The binder covered a broad surface of a bacterial NMT1/THI5-like protein, running from a hydrophobic patch beside the N-terminal helix, across several largely polar loops, to a second nonpolar patch edged with charged side chains. It was a minibinder of 64 residues in three helices.

Target sequence: MRIAISALRRLVAALGARSRQLGLAALGLTSLVGSAAADPQLEKTEIRYQGWAGQVTFIELADDLGYLAPLKLKWVGNTISGPQDIQTVVTGDIDIGGAFYGAIIKLIAAKAPIKAVVGYYGSDDNTYSGYYVKEDSPIKTARDLIGKKVAVNTLGAHHEFVLREYLARNGLTPAEAKQVTLVAIPPVTGEQALRQGQVELSTLGGVLRDKALERGGIRRLFADTDVFGNFTGGAYVLRDKFIKDNPNTSPS

Starting binder sequence: SRNQRIVERIKRLYSGGNKEKDKEFDDYKKEFLEKYGVAPDAPLSDEIVFEFNLAFQREFFGFQ

Folding the sequences together gives this model.
Amino acid sequence: MRIAISALRRLVAALGARSRQLGLAALGLTSLVGSAAADPQLEKTEIRYQGWAGQVTFIELADDLGYLAPLKLKWVGNTISGPQDIQTVVTGDIDIGGAFYGAIIKLIAAKAPIKAVVGYYGSDDNTYSGYYVKEDSPIKTARDLIGKKVAVNTLGAHHEFVLREYLARNGLTPAEAKQVTLVAIPPVTGEQALRQGQVELSTLGGVLRDKALERGGIRRLFADTDVFGNFTGGAYVLRDKFIKDNPNTSPS
Amino acid sequence: SRNQRIVERIKRLYSGGNKEKDKEFDDYKKEFLEKYGVAPDAPLSDEIVFEFNLAFQREFFGFQ
Repeated sequence: MRIAISALRRLVAALGARSRQLGLAALGLTSLVGSAAADPQLEKTEIRYQGWAGQVTFIELADDLGYLAPLKLKWVGNTISGPQDIQTVVTGDIDIGGAFYGAIIKLIAAKAPIKAVVGYYGSDDNTYSGYYVKEDSPIKTARDLIGKKVAVNTLGAHHEFVLREYLARNGLTPAEAKQVTLVAIPPVTGEQALRQGQVELSTLGGVLRDKALERGGIRRLFADTDVFGNFTGGAYVLRDKFIKDNPNTSPS
Repeated sequence: SRNQRIVERIKRLYSGGNKEKDKEFDDYKKEFLEKYGVAPDAPLSDEIVFEFNLAFQREFFGFQ
């Protein structure tokens, strides 16, 4: 559960800010850099970004807590997708944006002048999404899910993609996979839906997974990392020129 | 406190005032704070607020 602190430190470093040292070092280095570099950014301390409907983004929270000072955020609207967000970085209309890995690679392959600077989520042995059955369940294979109900947080998102790939890799035809019923439920209800028999398999992650495992009586049929290995789901990107004009600083 | 106001804003953006979504948020927050050993009425540290928001975003929205 230390992912946010590590991502925060990487974000602050990528933006050229450090929470304890930035106030004095940034003021001193900004003056020196402005003078030495012919002031190419005109002393800009404003970071333009897009929000996401219904969410407080990681960079917004960093700003609210004072971790970006003296840098200021300027909200310029909401994005509708990761690809749109990072394309807006490429055009110069915003300074920081984020997308899933494939969208970032596509732009870099097209010679867009951006760099991925912070991986903000992914799955590994600690952060995986697990697919759980009751310990005494007869379900042991993908084929045992035919005719069964599976709880996920949202249809058409990560939980479903992982499940569909698991089913396919384990030999289910599309017709057989359609016989696995997905039920979208709030994440907080997933454990009890499983224990009460409303679904035969539930997807659990994070603290909800950890708390369910502590209570016992469940076992993992598979995890997203069993299907895809460890992976980085996405990252924040900056334009190359923004990075050059706002270098990291460290007092010696 | 500032940090309690920040978490309340995260809740309002999620729920839009919908009572069932309020309960979903409050139930998740309770489970999260218990796992982190934070009493229900205790002050929230900056670290807890960051960890909470990242975990909440991942569990409720996933990634795109």

All structures and binding outcomes here were computed predictions, not laboratory measurements. Each candidate was made from the best design so far, called the parent, and compared with it. Mutations were always in the binder, and target residues are identified as such.

The first candidate combined Leu13Gly and Gln57Tyr. Leu13, in helix 1, had rested against target Gly54, while Gln57, in helix 3, had touched target Gln55 and hydrogen-bonded to the backbone of target Val56. With these mutations, the complex was predicted to form far less readily. No reliable pose emerged. Glycine may have loosened the helix, or tyrosine may have fitted poorly against the target's loop.

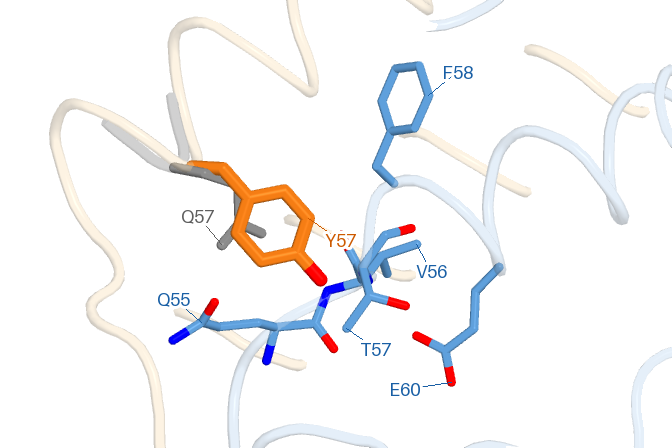
Gln57Tyr overlaid on the parent's pose near target Gln55 and Val56, with the old side chain gray, the new one orange and the target's residues blue. These views use one predicted model apiece and draw its polar contacts as dashes; the text goes by what most predictions agree on, which may be fewer bonds.

Tyr36Trp and Phe60Glu changed the rings that had met target Met1 and Pro187, respectively. The pair was computed to be strongly unfavorable for binding, and the binder's placement became uncertain. A charge beside the nonpolar proline was a plausible cost, though the larger ring at position 36 could also have contributed.

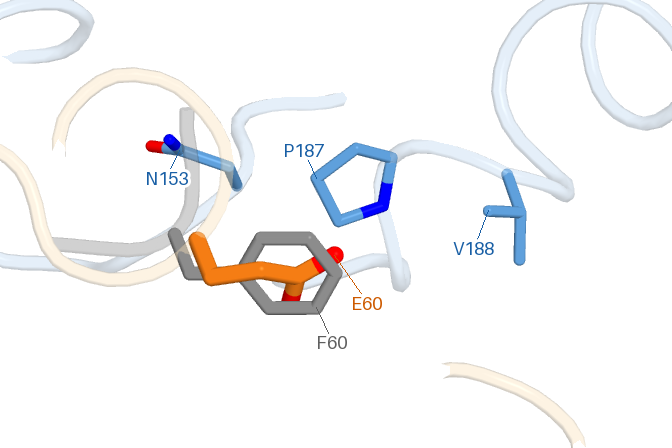
Phe60Glu with target Asn153, Pro187 and Val188.

Phe32Ile came with Phe50Met. Phe32, in helix 2, had touched target Val207, and Phe50, in helix 3, had filled the hydrophobic patch around target Ala4, Leu8, Phe58, Leu61 and Leu65. Predicted binding dropped sharply. There was no dependable pose to inspect, but altering the packing at both nonpolar patches may have been too disruptive.

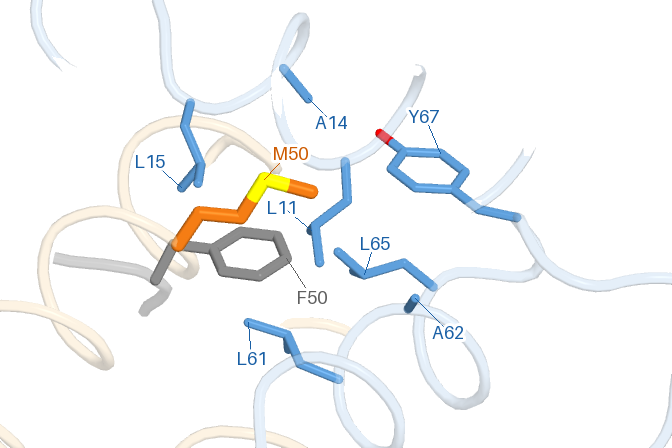
Phe50Met with target Leu61, Ala62, Leu65 and Tyr67.

Tyr36Gly and Glu47Leu replaced residues lying against the target's N-terminal Met1 and Ile5, respectively. Relative to the parent, this was a much poorer binder in the prediction. Its position could not be established. Glycine might have cost both packing and helix stability, but its effect was not separated from the leucine's.

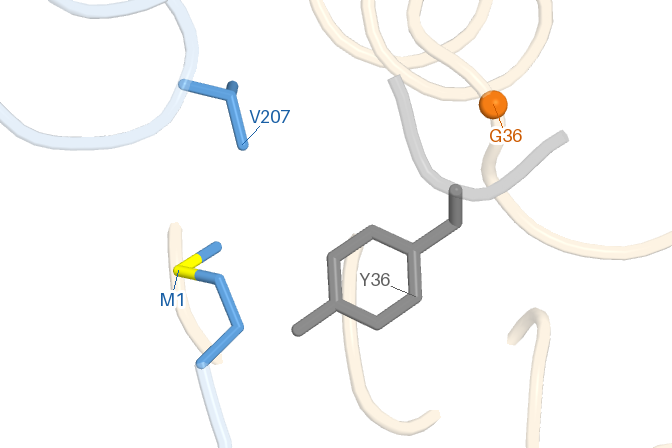
Tyr36Gly overlaid on the parent's pose, with target Met1 and Val207.

Gln57Trp was tried alone, at the glutamine beside target Gln55 and Val56. The modelled complex formed less readily. Tryptophan kept the hydrogen bond to the target's Val56 backbone and lay against target Gly54 and Gln55, while binder Leu54 reached target Phe58. These contacts did not explain the loss, though a bulky ring may suit this polar loop poorly.

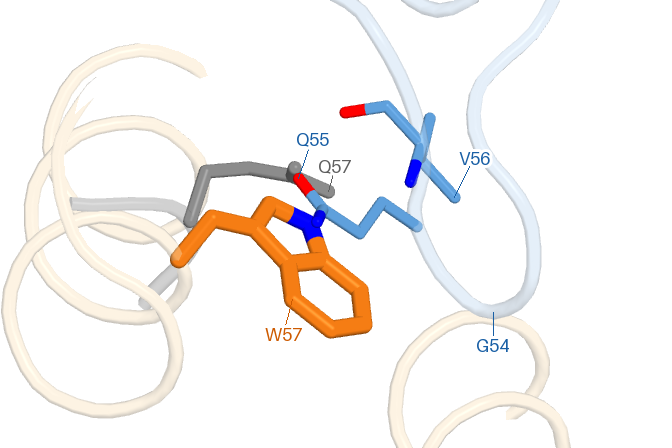
Gln57Trp with target Gly54, Gln55 and Val56.

Asp46Met and Arg58Tyr both fell in helix 3. Asp46 had hydrogen-bonded to target Tyr67, and Arg58 to target Ser123 and the backbone of target Gly122 and Thr127. Together they were predicted to be very unfavorable for binding. With no trustworthy pose, lost hydrogen bonds and crowding by the tyrosine remained only possible causes.

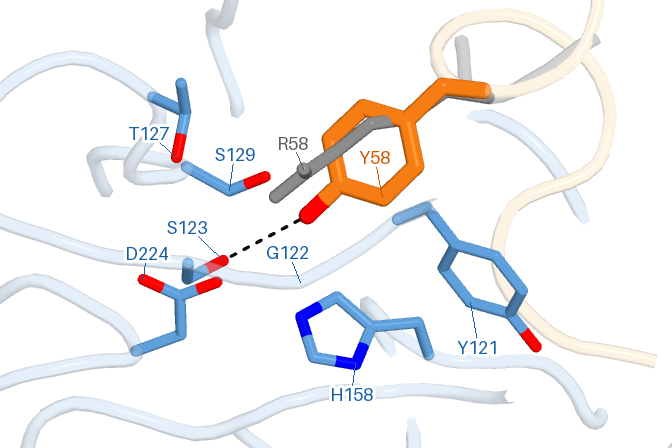
Arg58Tyr with target Gly122, Ser123 and Thr127.

Arg58Thr shortened the same hydrogen-bonding arginine and left Asp46 in place. Computed binding stayed about level. Threonine only grazed target Tyr121 and Asn153, so the arginine's bonds appeared dispensable. The previous loss therefore more likely came from Asp46Met, the tyrosine's bulk, or both.

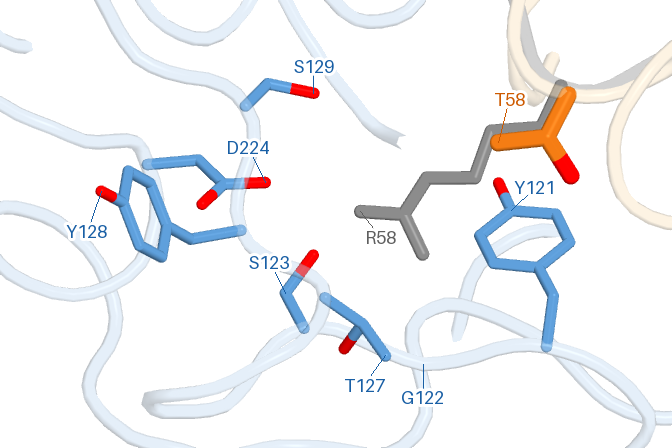
Arg58Thr with target Tyr121, Gly122, Ser123 and Thr127.

Glu59Gln removed a charge near the end of helix 3. Glu59 had touched target Gly205, hydrogen-bonded to the backbone of target Gly206, and bonded through its own backbone to target Asn153. The candidate was predicted to be roughly equivalent to the parent. Glutamine lost the bond to target Gly206 but added contact with target Pro187 and Leu208, perhaps an even trade. Binder Lys35 also lost its salt bridge to target Glu214.

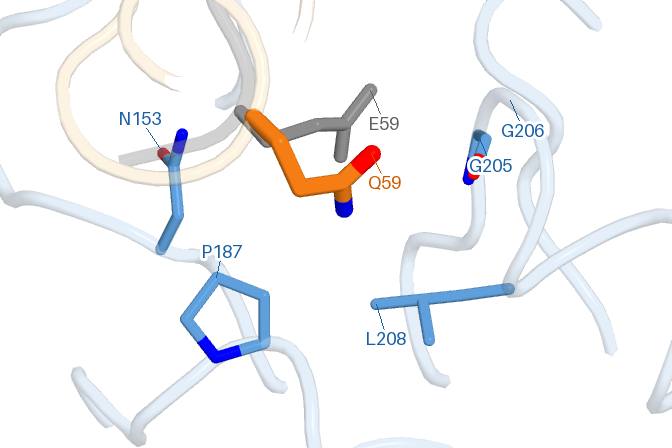
Glu59Gln with target Asn153, Pro187, Gly205 and Leu208.

Lys35Glu reversed the charge of that helix 2 lysine, which in the parent paired with target Glu214 and lay along target Val207, Asp210 and Lys211. The complex was expected to form about as readily. Glutamate still touched target Val207 but sat near the like charge of target Asp210. Elsewhere, binder Glu59 lost its bond to target Gly206, while binder Arg58 gained a possibly compensating salt bridge to target Asp224.

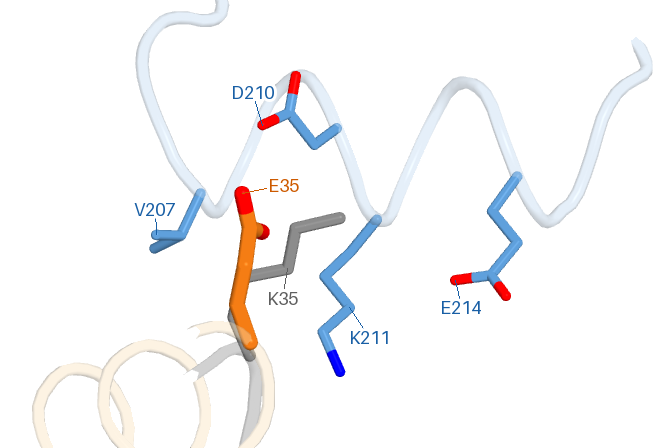
Lys35Glu with target Val207, Asp210, Lys211 and Glu214.

Ile6Trp and Arg9Tyr put aromatic rings into helix 1. Ile6 had leaned on target Asp64 and Leu65, and Arg9 had formed a salt bridge with that aspartate. The combination was highly unfavorable for modelled binding and gave no credible pose. Tyrosine could not supply the charge pairing, and tryptophan may have been too large.

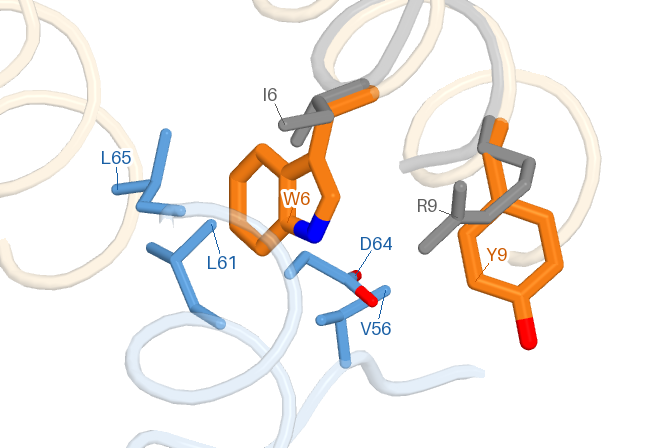
Arg9Tyr and Ile6Trp overlaid on the parent's pose, with target Leu61, Asp64 and Leu65.

Tyr28Met replaced a helix 2 ring spanning target Val188, Val207 and Leu208. Predicted binding fell steeply. Methionine reached only target Val207, and other contacts shifted, with binder Glu24 leaving target Pro186 and binder Glu34 losing its salt bridge to target Lys211. A broad, rigid ring probably helped seat the helix.

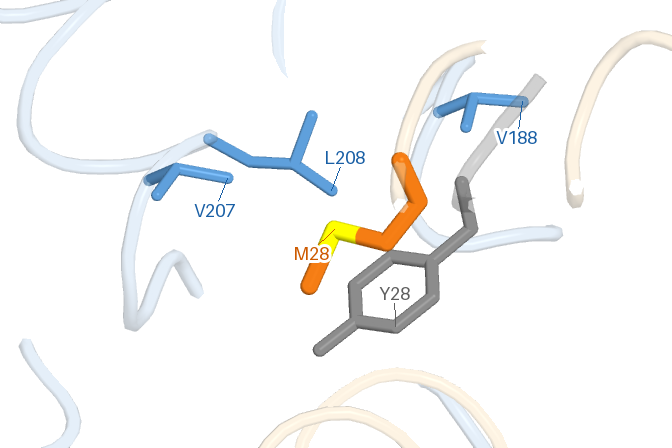
Tyr28Met with target Val188, Val207 and Leu208.

Tyr28Phe and Phe50Ile, still made on the starting design, changed that same ring and the one in the patch around target Leu8 and Leu61. They made a better predicted binder, which became the parent. Phe28 kept the tyrosine's contacts, suggesting that the hydroxyl was unnecessary. Ile50 gained target Ile5 and gave up target Ala62 and Tyr67, while binder Val49 left target Leu61. Either mutation could have improved the nonpolar fit.

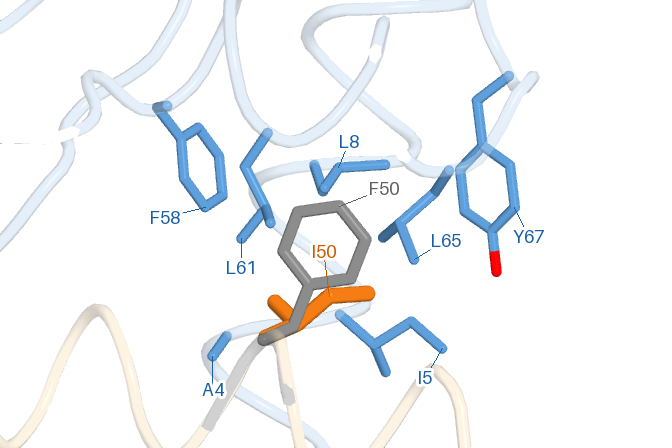
Phe50Ile with target Ala4, Ile5, Leu8, Phe58, Leu61 and Leu65.

Gln57Arg replaced a glutamine that, in this parent, only hydrogen-bonded to the backbone of target Val56. The complex was computed to form more readily, and the mutation was carried forward. Arginine lay against target Gln55 and hydrogen-bonded to it. A long, flexible, polar side chain seemed to suit this loop better than the rings had.

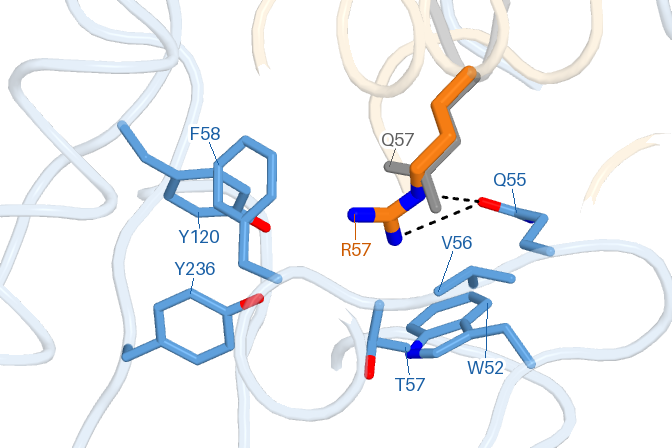
Gln57Arg with target Trp52, Gln55 and Val56.

Glu24Tyr was paired with the reversion Arg57Gln. Glu24, in helix 2, had touched target Pro186 and Val188, and Arg57 had bonded to target Gln55. The pair was unfavorable for predicted binding. Tyrosine added contact with target Thr189, and glutamine's hydrogen bond returned to the backbone of target Val56. Given the previous candidate, losing arginine was the likely cause, leaving the tyrosine's own effect unknown.

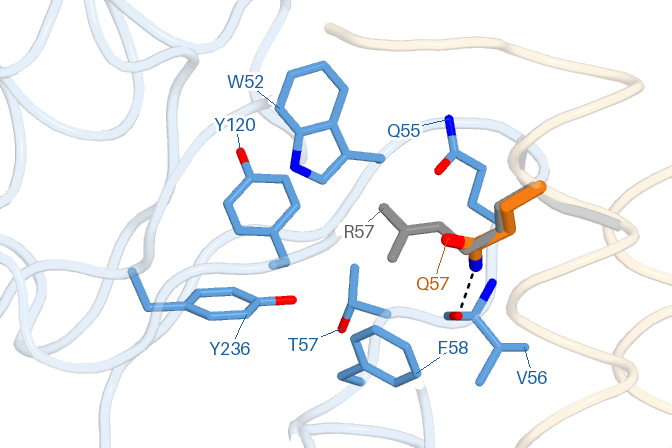
Arg57Gln with target Trp52, Gln55 and Val56.

Leu13Lys came with Glu31Leu. Leu13 had touched target Gly54, while Glu31, in helix 2, had contacted target Leu208 and formed a salt bridge with target Lys211. Modelled binding rose, and both mutations were kept. Lys13 lay along target Gly54 and Gln55, hydrogen-bonded to the latter's backbone and formed a salt bridge with target Glu60. Leu31 rested against target Lys211. The lysine's polar contacts offered a plausible explanation, but neither mutation was tested alone.

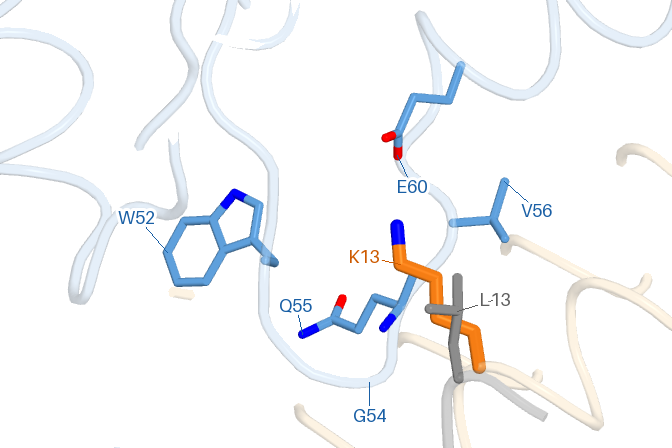
Leu13Lys with target Gly54, Gln55 and Glu60.

Glu59His changed the glutamate that engaged target Asn153, Gly205 and Gly206. Relative to the parent, it gave a poorer predicted binder. Histidine retained only the bond from its own backbone to target Asn153. Its ring apparently could not follow the target's glycine loop as glutamate or glutamine did.

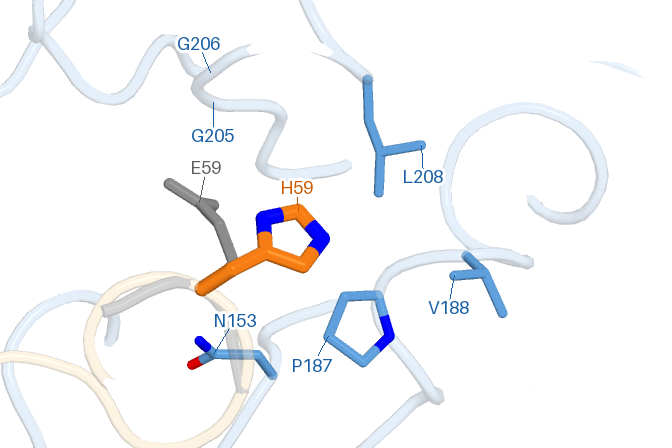
Glu59His with target Asn153, Gly205 and Gly206.

The best design overall carried Leu13Lys, Tyr28Phe, Glu31Leu, Phe50Ile and Gln57Arg. It was predicted to bind far better than the start, and its interface was modelled with confidence.

Final binder sequence: SRNQRIVERIKRKYSGGNKEKDKEFDDFKKLFLEKYGVAPDAPLSDEIVIEFNLAFRREFFGFQ

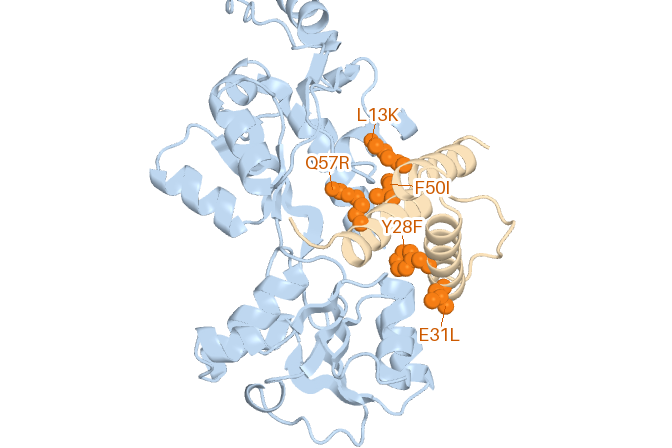
The whole final complex, with the target pale blue, the binder pale orange and the side chains that differ from the start as orange spheres.

Against this target, the predictions favored hydrophobic packing at both nonpolar patches: an aromatic ring at binder position 28 against target Val207 and Leu208, and a nonpolar side chain at position 50, where isoleucine did well alongside Phe28. Around target Gln55 and Glu60 they favored long, positively charged side chains, namely binder Arg57 and Lys13, the latter tested together with Leu31. Binder position 59 accepted glutamate or glutamine, while positions 35 and 58 tolerated glutamate and threonine, respectively.

The predictions disfavored methionine at binder position 28, large rings at 57 and histidine at 59. They also supported leaving binder Ile6, Arg9, Phe32, Tyr36, Asp46 and Phe60 in place, though less firmly, because each was changed only as part of a pair.